Side-chain changes in a minibinder against glutathione S-transferase GstB

The target was GstB from Alphaproteobacteria, a member of the glutathione S-transferase enzyme family. Its site combined a nonpolar helical surface, bordered by basic side chains, with loops presenting glycine, proline, serine and charged residues.

The target sequence, possibly a single domain of the protein, was: MLKIWGRDTSSNVQKVLWICHELNINFERVDVGGPFGGLDNIEFVKLNPHSKIPVINDNGYVLYESHAILRYLNSKYGKNRFSSDDVKEQSIIDKYMDWVHTELSAYMIPVLIGLIRTPEEKRNFEVINENNLKSENLWEILNFHLNDNKWISRNNFSLADICCGVWAWRRYNLDTRKKDLKNIDRWFKELKQRDSFIKIVMKPLS

The starting minibinder, 71 residues long, was: DDDDSADVIVYSYRDADGRYVYYVYVDSGSGYDVYTVQAPSDTSDTVKAIVAEAADRAGVTRINDYTRYDD

Predicted starting complex, target first:
Amino acid sequence: MLKIWGRDTSSNVQKVLWICHELNINFERVDVGGPFGGLDNIEFVKLNPHSKIPVINDNGYVLYESHAILRYLNSKYGKNRFSSDDVKEQSIIDKYMDWVHTELSAYMIPVLIGLIRTPEEKRNFEVINENNLKSENLWEILNFHLNDNKWISRNNFSLADICCGVWAWRRYNLDTRKKDLKNIDRWFKELKQRDSFIKIVMKPLS
Amino acid sequence: DDDDSADVIVYSYRDADGRYVYYVYVDSGSGYDVYTVQAPSDTSDTVKAIVAEAADRAGVTRINDYTRYDD
């Protein structure tokens, strides 16, 4: 039995829930983090010393780091369906999985916190707007990449689309100024055709 | 409503330079405070220190509860 720790409103938890739904993996999920607390519980810290979600337990094998979990599940249960045997195509998948962690989320997270988890009277719109502009410049990089590509890896839906797709939902559901990015719009419409994206990711932000 | 306590929300994330940043929101009986701090690590002990500092900054002796997010 696969067990997953983490609230289902977390972007990183949603990545794991999304691939599970795509692969028809049965799991038990336990609410941890945010309003559910539990991140500092000694039993949870034993599973992940960084006190972060998601964490999985796959028949006694414990793993944390959402992108590592994605690769593990795709390999073990998905016959590598969402990766590529072509070295160059796989390098694109890996590149955008890294890019979303190191570049995009660094600017998206302050916007999310500033708008969703900060009382209106305490919001710092100078900081929010600065980070939003930087995130939109990064979305523009992905937009250019998608010019002749249906999916990030080109023609095949992959782990890169999962990792970036959770942030696409947030981009369209945060009350921010958006650049006109036609290829992101098209890619987002393709994401919205997936039952897994609808069921797992398309939730009110909290 | 407890004058000597506060509720705290803490987010940890990495900024574009790779530094650990904690966004701290404190709700005390006298009002709200929002600020950020940088830390050398992202551990449970670091979060506990952040929460203790929030209590000190708010002038309260007790934290009723705190909510921690990581996105």
């Amino acid at each position: 039995m696969l067990k997953i720790w983490g609230r289902d409103t977390s972007s990183n938890v949603q990545k794991v829930l999304w691939i599970c739904h795509e692969l028809n993996i049965n799991f038990e999920r336990v609410d941890v983090g945010g309003p559910f607390g539990g991140l500092d519980n000694i039993e949870f810290v034993k599973l992940n010393p960084h006190s972060k979600i998601p964490v999985i337990n796959d028949n006694g094998y414990v793993l944390y780091e959402s992108h590592a979990i994605l690769r593990y599940l795709n390999s073990k249960y998905g016959k590598n369906r969402f990766s590529s045997d072509d070295v160059k195509e796989q390098s694109i998948i890996d590149k955008y999985m890294d890019w979303v962690h190191t570049e995009l989320s660094a600017y998206m997270i302050p916007v999310l916190i500033g708008l969703i988890r900060t009382p209106e009277e305490k919001r710092n719109f100078e900081v929010i707007n600065e980070n939003n502009l930087k995130s939109e410049n990064l979305w523009e990089i992905l937009n250019f990449h998608l010019n002749d590509n249906k999916w990030i890896s080109r023609n095949n839906f992959s782990l890169a689309d999962i990792c970036c797709g959770v942030w696409a939902w947030r981009r369209y559901n945060l009350d921010t100024r958006k650049k006109d990015l036609k290829n992101i719009d098209r890619w987002f419409k393709e994401l919205k055709q997936r039952d897994s994206f609808i069921k797992i990711v398309m939730k009110p932000l909290s | 409503d407890d004058d000597d306590s506060a509720d705290v929300i803490v987010y940890s994330y990495r900024d574009a330079d790779g530094r650990y940043v904690y966004y701290v929101y404190v709700d005390s009986g006298s009002g709200y405070d929002v600020y950020t701090v940088q830390a050398p690590s992202d551990t449970s002990d670091t979060v506990k220190a952040i929460v203790a500092e929030a209590a000190d900054r708010a002038g309260v002796t007790r934290i009723n509860d705190y909510t921690r997010y990581d996105d």

All structures were computed models of target and binder, and all binding outcomes were predictions drawn from them rather than measurements.

Initially, the binder's strands laid Tyr11, Tyr13 and Tyr23 around target Ile113. Its third strand met target Lys122, while its fourth strand and acidic tail reached the target loops around Arg7, Gly34, Asp40 and Lys52. Each trial mutated the working design, the best found up to that point, and was compared with it.

The first trial put lysine in place of Thr67, on the fourth strand, and predicted binding improved greatly. Threonine had touched target Gly34, whereas lysine also reached Pro35, suggesting that its longer hydrocarbon stem covered this loop better. Binder Tyr25 lost contact with target Pro119, and binder Ser44 its hydrogen bond to target Asp40. Lys67 was carried forward.

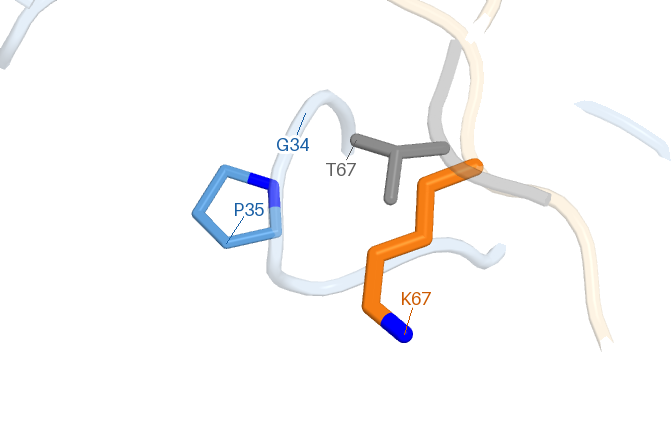
Lysine (orange) in place of Thr67 (gray), with target Gly34 and Pro35 (blue). In every panel, a dashed line is a polar contact in that particular model; the discussion ignores those that don't recur across predictions.

Asparagine in place of the neighbouring Arg68 pushed predicted binding sharply downward. It preserved the backbone hydrogen bond to target Gly34 and the contact with Leu39, but lost arginine's salt bridge to Asp40 and hydrogen bond to the Ser51 backbone. The short, neutral amide probably lacked the necessary reach and charge, and Arg68 stayed.

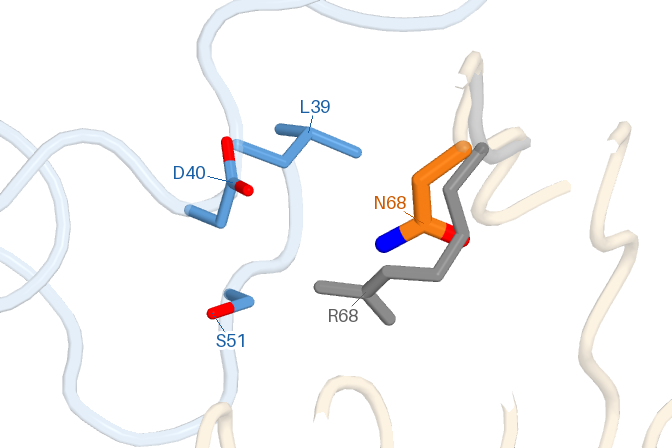
Asparagine in place of Arg68, with target Leu39, Asp40 and Ser51.

With leucine in place of Tyr11 and phenylalanine in place of Arg14, both on the first strand, the binder was expected to bind far less tightly. Leucine still met target Ile113 and Arg117, and position 14 only grazed target Ala106 before and after. These contacts did not explain the loss, and the pair was dropped.

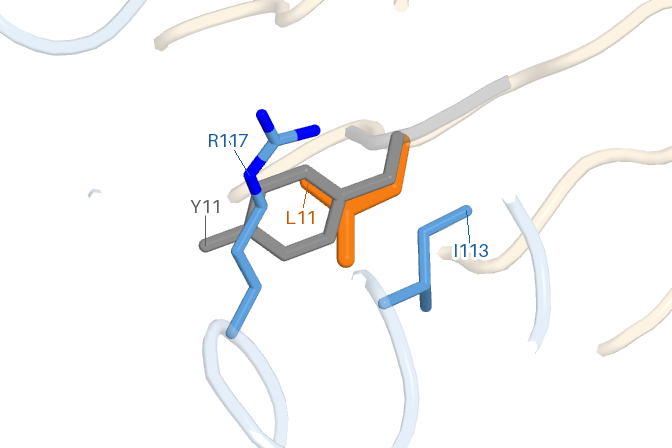
Leucine in place of Tyr11, with target Ile113 and Arg117.

Next came isoleucine in place of Val34 and tryptophan in place of Tyr69, and the modelled grip on the target tightened. Isoleucine, on the third strand, kept valine's contact with target Lys122. Tryptophan, on the fourth, lay against target Arg7, Gly34 and Pro35 as tyrosine had, and also reached Arg117. Nearby, binder Asp70 gained a backbone hydrogen bond to target Arg7, while binder Arg68 left target Gly34 and Leu39. The broader ring plausibly suited the proline and arginine surfaces, although its contribution was not isolated. Both mutations entered the working design.

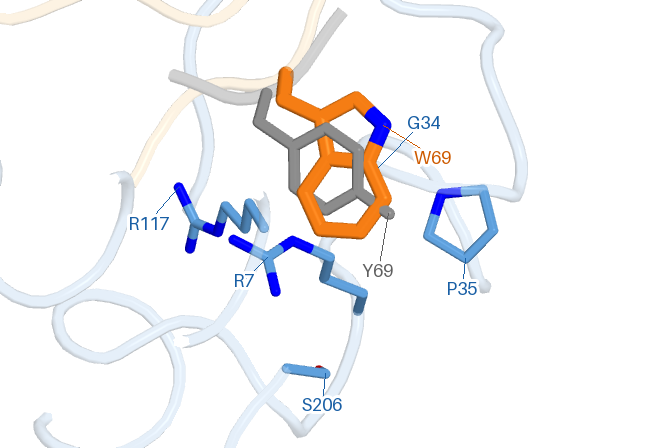
Tryptophan in place of Tyr69, with target Arg7, Gly34, Pro35, Arg117 and Ser206.

Following the introduction of glutamate in place of Tyr11 and lysine in place of Tyr13, predicted binding was severely impaired. Tyr11 had rested on target Ile113 and Arg117, and Tyr13 on target Ile109, Pro110 and Ile113. The variant could not be placed reliably on the target, perhaps because charged groups were costly to bury against so nonpolar a patch. Both tyrosines were retained.

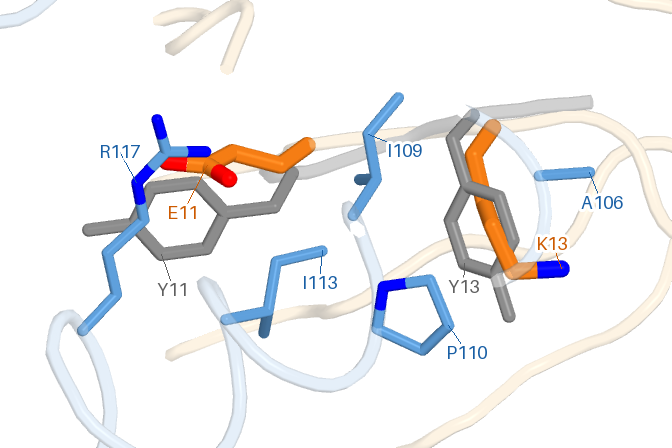
Glutamate in place of Tyr11 and lysine in place of Tyr13, overlaid on the working design's pose, with target Ile109, Pro110, Ile113 and Arg117.

Phenylalanine in place of Tyr23, together with glutamine in place of Tyr32, drove computed binding steeply down. Tyr23, on the second strand, had touched target Ile113, while Tyr32, on the third, had covered target Pro119 and made a backbone hydrogen bond to Lys122. No dependable bound arrangement emerged, so the cost of removing the hydroxyl at 23 could not be separated from that of removing the ring at 32. Neither mutation was kept.

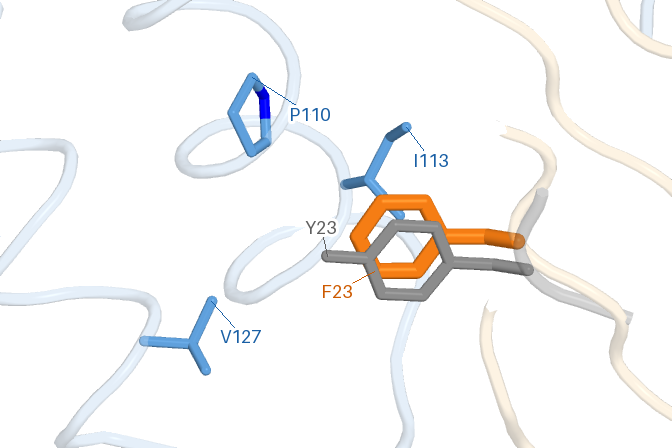
Phenylalanine in place of Tyr23, with target Pro110, Ile113 and Val127.

With phenylalanine in place of Tyr13 and histidine in place of Tyr32, much weaker binding was expected. The model left the binder's position uncertain, and with it the former contacts to the target's Ile113 patch and Pro119. Aromatic character at both positions was apparently not enough, and the variant was set aside.

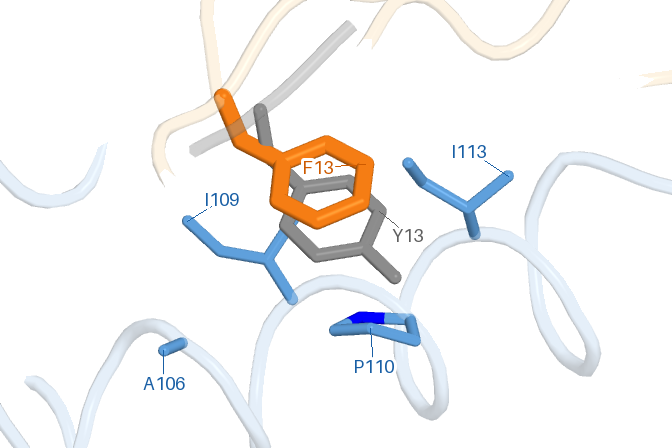
Phenylalanine in place of Tyr13, with target Ala106, Ile109, Pro110 and Ile113.

When leucine in place of Tyr11 was tried alone, the predicted grip loosened. Leucine again touched target Ile113 and Arg117, but binder Lys67 lost target Pro35 and binder Trp69 lost target Arg7. A branched side chain may have seated the sheet differently from a flat ring. Leucine had thus probably contributed to the third trial's loss, and Tyr11 remained.

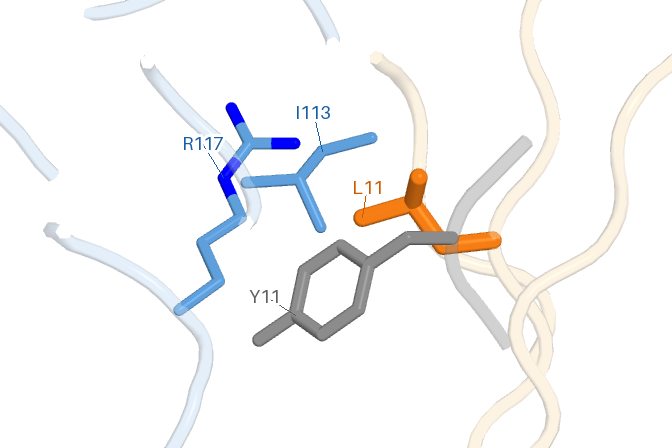
Leucine in place of Tyr11, beside target Ile113 and Arg117.

The ninth trial combined phenylalanine in place of Tyr13 with histidine in place of Arg68, and the complex showed impaired binding in the prediction. Phenylalanine preserved the contacts with target Ile109, Pro110 and Ile113. Histidine touched target Leu39 but formed no salt bridge to Asp40. That loss echoed the asparagine variant and offered a likely cause, though the missing tyrosine hydroxyl could also have mattered. The pair was discarded.

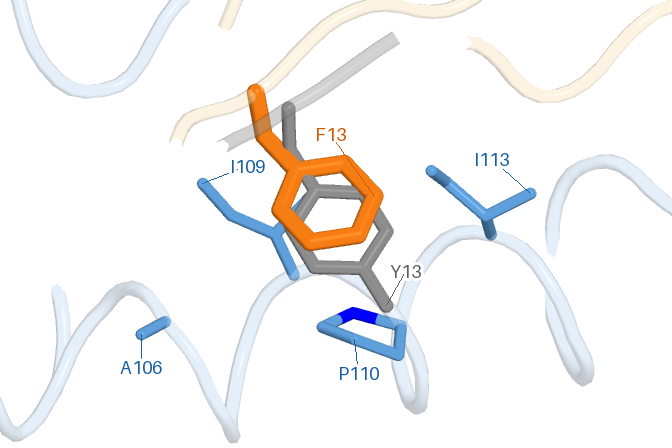
Phenylalanine in place of Tyr13, beside target Ala106, Ile109, Pro110 and Ile113.

Aspartate in place of Tyr11 moved predicted binding downward. It remained against target Ile113 and Arg117 and even formed a salt bridge with the latter, while binder Tyr25 lost its hydrogen bond and packing with target Thr118. The new charge pair apparently could not replace the ring's broad surface, and the mutation was not adopted.

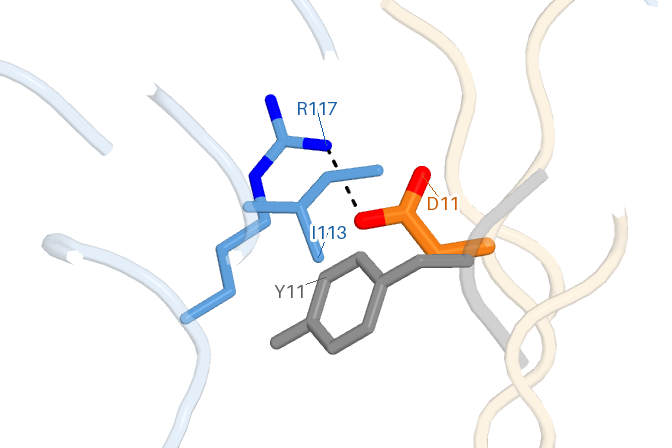
Aspartate in place of Tyr11, with target Ile113 and Arg117.

With phenylalanine in place of Tyr11 and tyrosine in place of Asp70, the binder was expected to hold less tightly. Position 11 kept its partners. In the tail, Asp70 had touched target Ile53, hydrogen-bonded to that residue's backbone and made a backbone hydrogen bond to target Arg7. Tyrosine exchanged these for packing and a hydrogen bond with target Lys52, and binder Asp71 lost its hydrogen bond to target Ser11. Poorer anchoring of the tail was a plausible but unisolated cause, and both mutations were dropped.

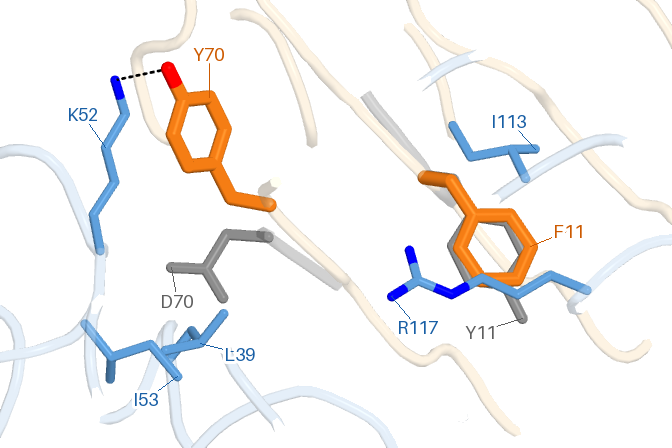
Tyrosine in place of Asp70 and phenylalanine in place of Tyr11, with target Leu39, Lys52, Ile53, Ile113 and Arg117.

The computed grip of a variant carrying only leucine in place of Tyr13 loosened greatly. Tyrosine had spanned target Ile109, Pro110 and Ile113, whereas the leucine variant yielded no trustworthy placement. This suggested that the patch required the size or flatness of a ring as well as nonpolar character. Tyr13 stayed.

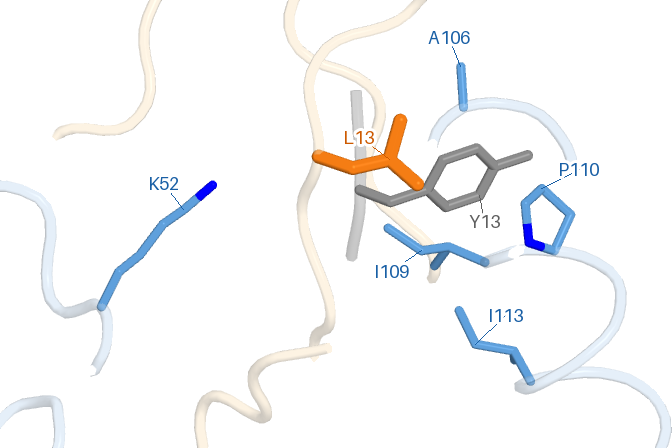
Leucine in place of Tyr13, with target Lys52, Ala106, Ile109, Pro110 and Ile113.

After aspartate was put in place of Tyr11 and serine in place of Asp70, modelled binding was strongly impaired. Asp11 again paired with target Arg117. Serine kept the backbone hydrogen bond to target Arg7 but lost the hold on Ile53. Because the decline exceeded that from Asp11 alone, Asp70 appeared to matter, possibly through its bond to the Ile53 backbone. The working design was unchanged.

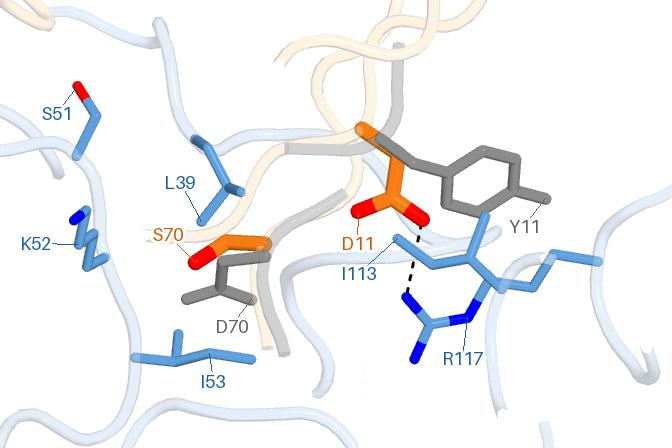
Serine in place of Asp70 and aspartate in place of Tyr11, with target Ser51, Lys52, Ile53, Ile113 and Arg117.

Glutamate in place of Ala16, in a binder loop, and tyrosine in place of Trp69 together lowered predicted binding. Position 16 still met target Tyr107, and tyrosine retained all of tryptophan's partners. However, binder Asp70 lost its bond to target Arg7 and its packing against Ile53, while binder Arg68 regained target Gly34 and Leu39. This largely reversed the fourth trial's rearrangement, suggesting that tryptophan helped position the tail, although a penalty from glutamate remained possible. Neither mutation was retained.

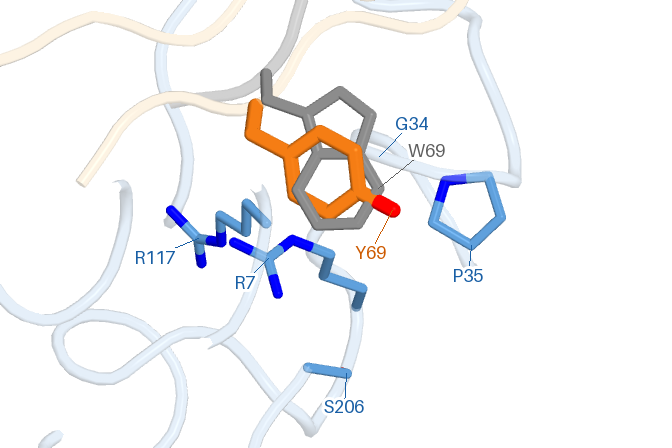
Tyrosine in place of Trp69, with target Arg7, Gly34, Pro35, Arg117 and Ser206.

With leucine in place of Tyr32 and phenylalanine in place of Asp71, the binder was expected to bind more tightly. Leucine kept the contact with target Pro119 and the backbone hydrogen bond to Lys122, and now also lay against that lysine. The terminal aspartate had only hydrogen-bonded to target Ser11. Phenylalanine engaged target Ser10 and Ser11 through its backbone and nestled against Ile109, Leu112, Ile113 and Arg117. Binder Trp69 gained a hydrogen bond to the target's Gly34 backbone but left Arg7. Burial of the new ring seemed the likeliest benefit, though neither mutation was tested alone. Both were kept.

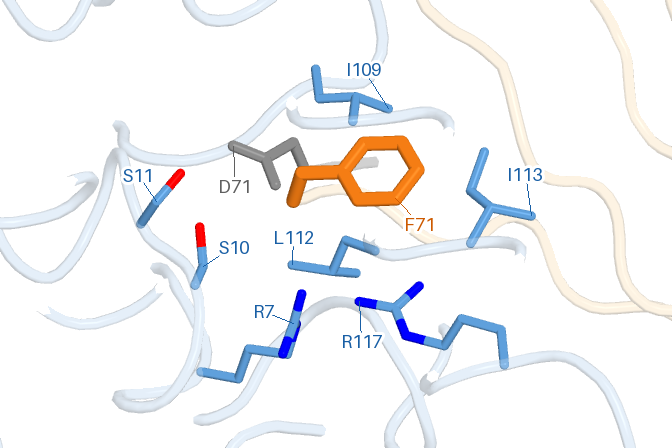
Phenylalanine in place of Asp71, with target Arg7, Ser10, Ser11, Ile109, Leu112, Ile113 and Arg117.

This design was the best overall, carrying Leu32, Ile34, Lys67, Trp69 and Phe71, and was predicted to bind far better than the starting minibinder. Its sequence was: DDDDSADVIVYSYRDADGRYVYYVYVDSGSGLDIYTVQAPSDTSDTVKAIVAEAADRAGVTRINDYKRWDF

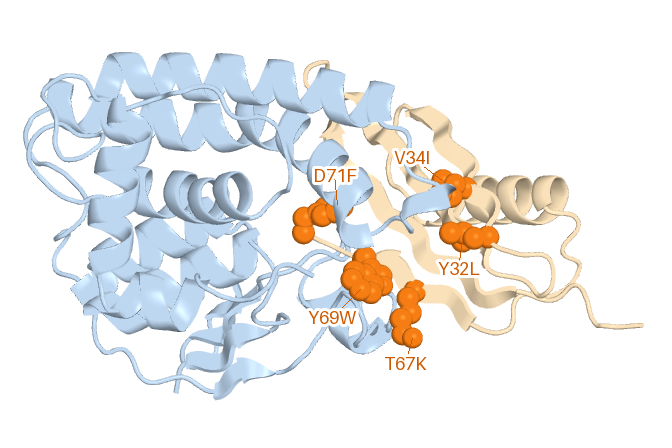
The final complex, with the target pale blue, the binder pale orange and side chains that differ from the start as orange spheres.

Taken together, the predictions favored a binder that surrounded the target's Ile109 to Arg117 surface with aromatic rings: tyrosines at 11, 13 and 23, and phenylalanine at 71. Along the target loops, they favored lysine at 67 beside Pro35, arginine at 68 paired with Asp40, tryptophan at 69 over Gly34 and Pro35, and aspartate at 70 against Ile53. Aliphatic side chains at 32 and 34 suited target Lys122, although these were introduced only jointly with the rings at 71 and 69, respectively. The predictions disfavored leucine at 11 or 13 and aspartate at 11, even with its added salt bridge, along with variants that gave up the hold on target Asp40 or Ile53. Polar replacements at 32 and phenylalanine at 11, 13 or 23 also warranted caution, though that evidence came solely from paired mutations.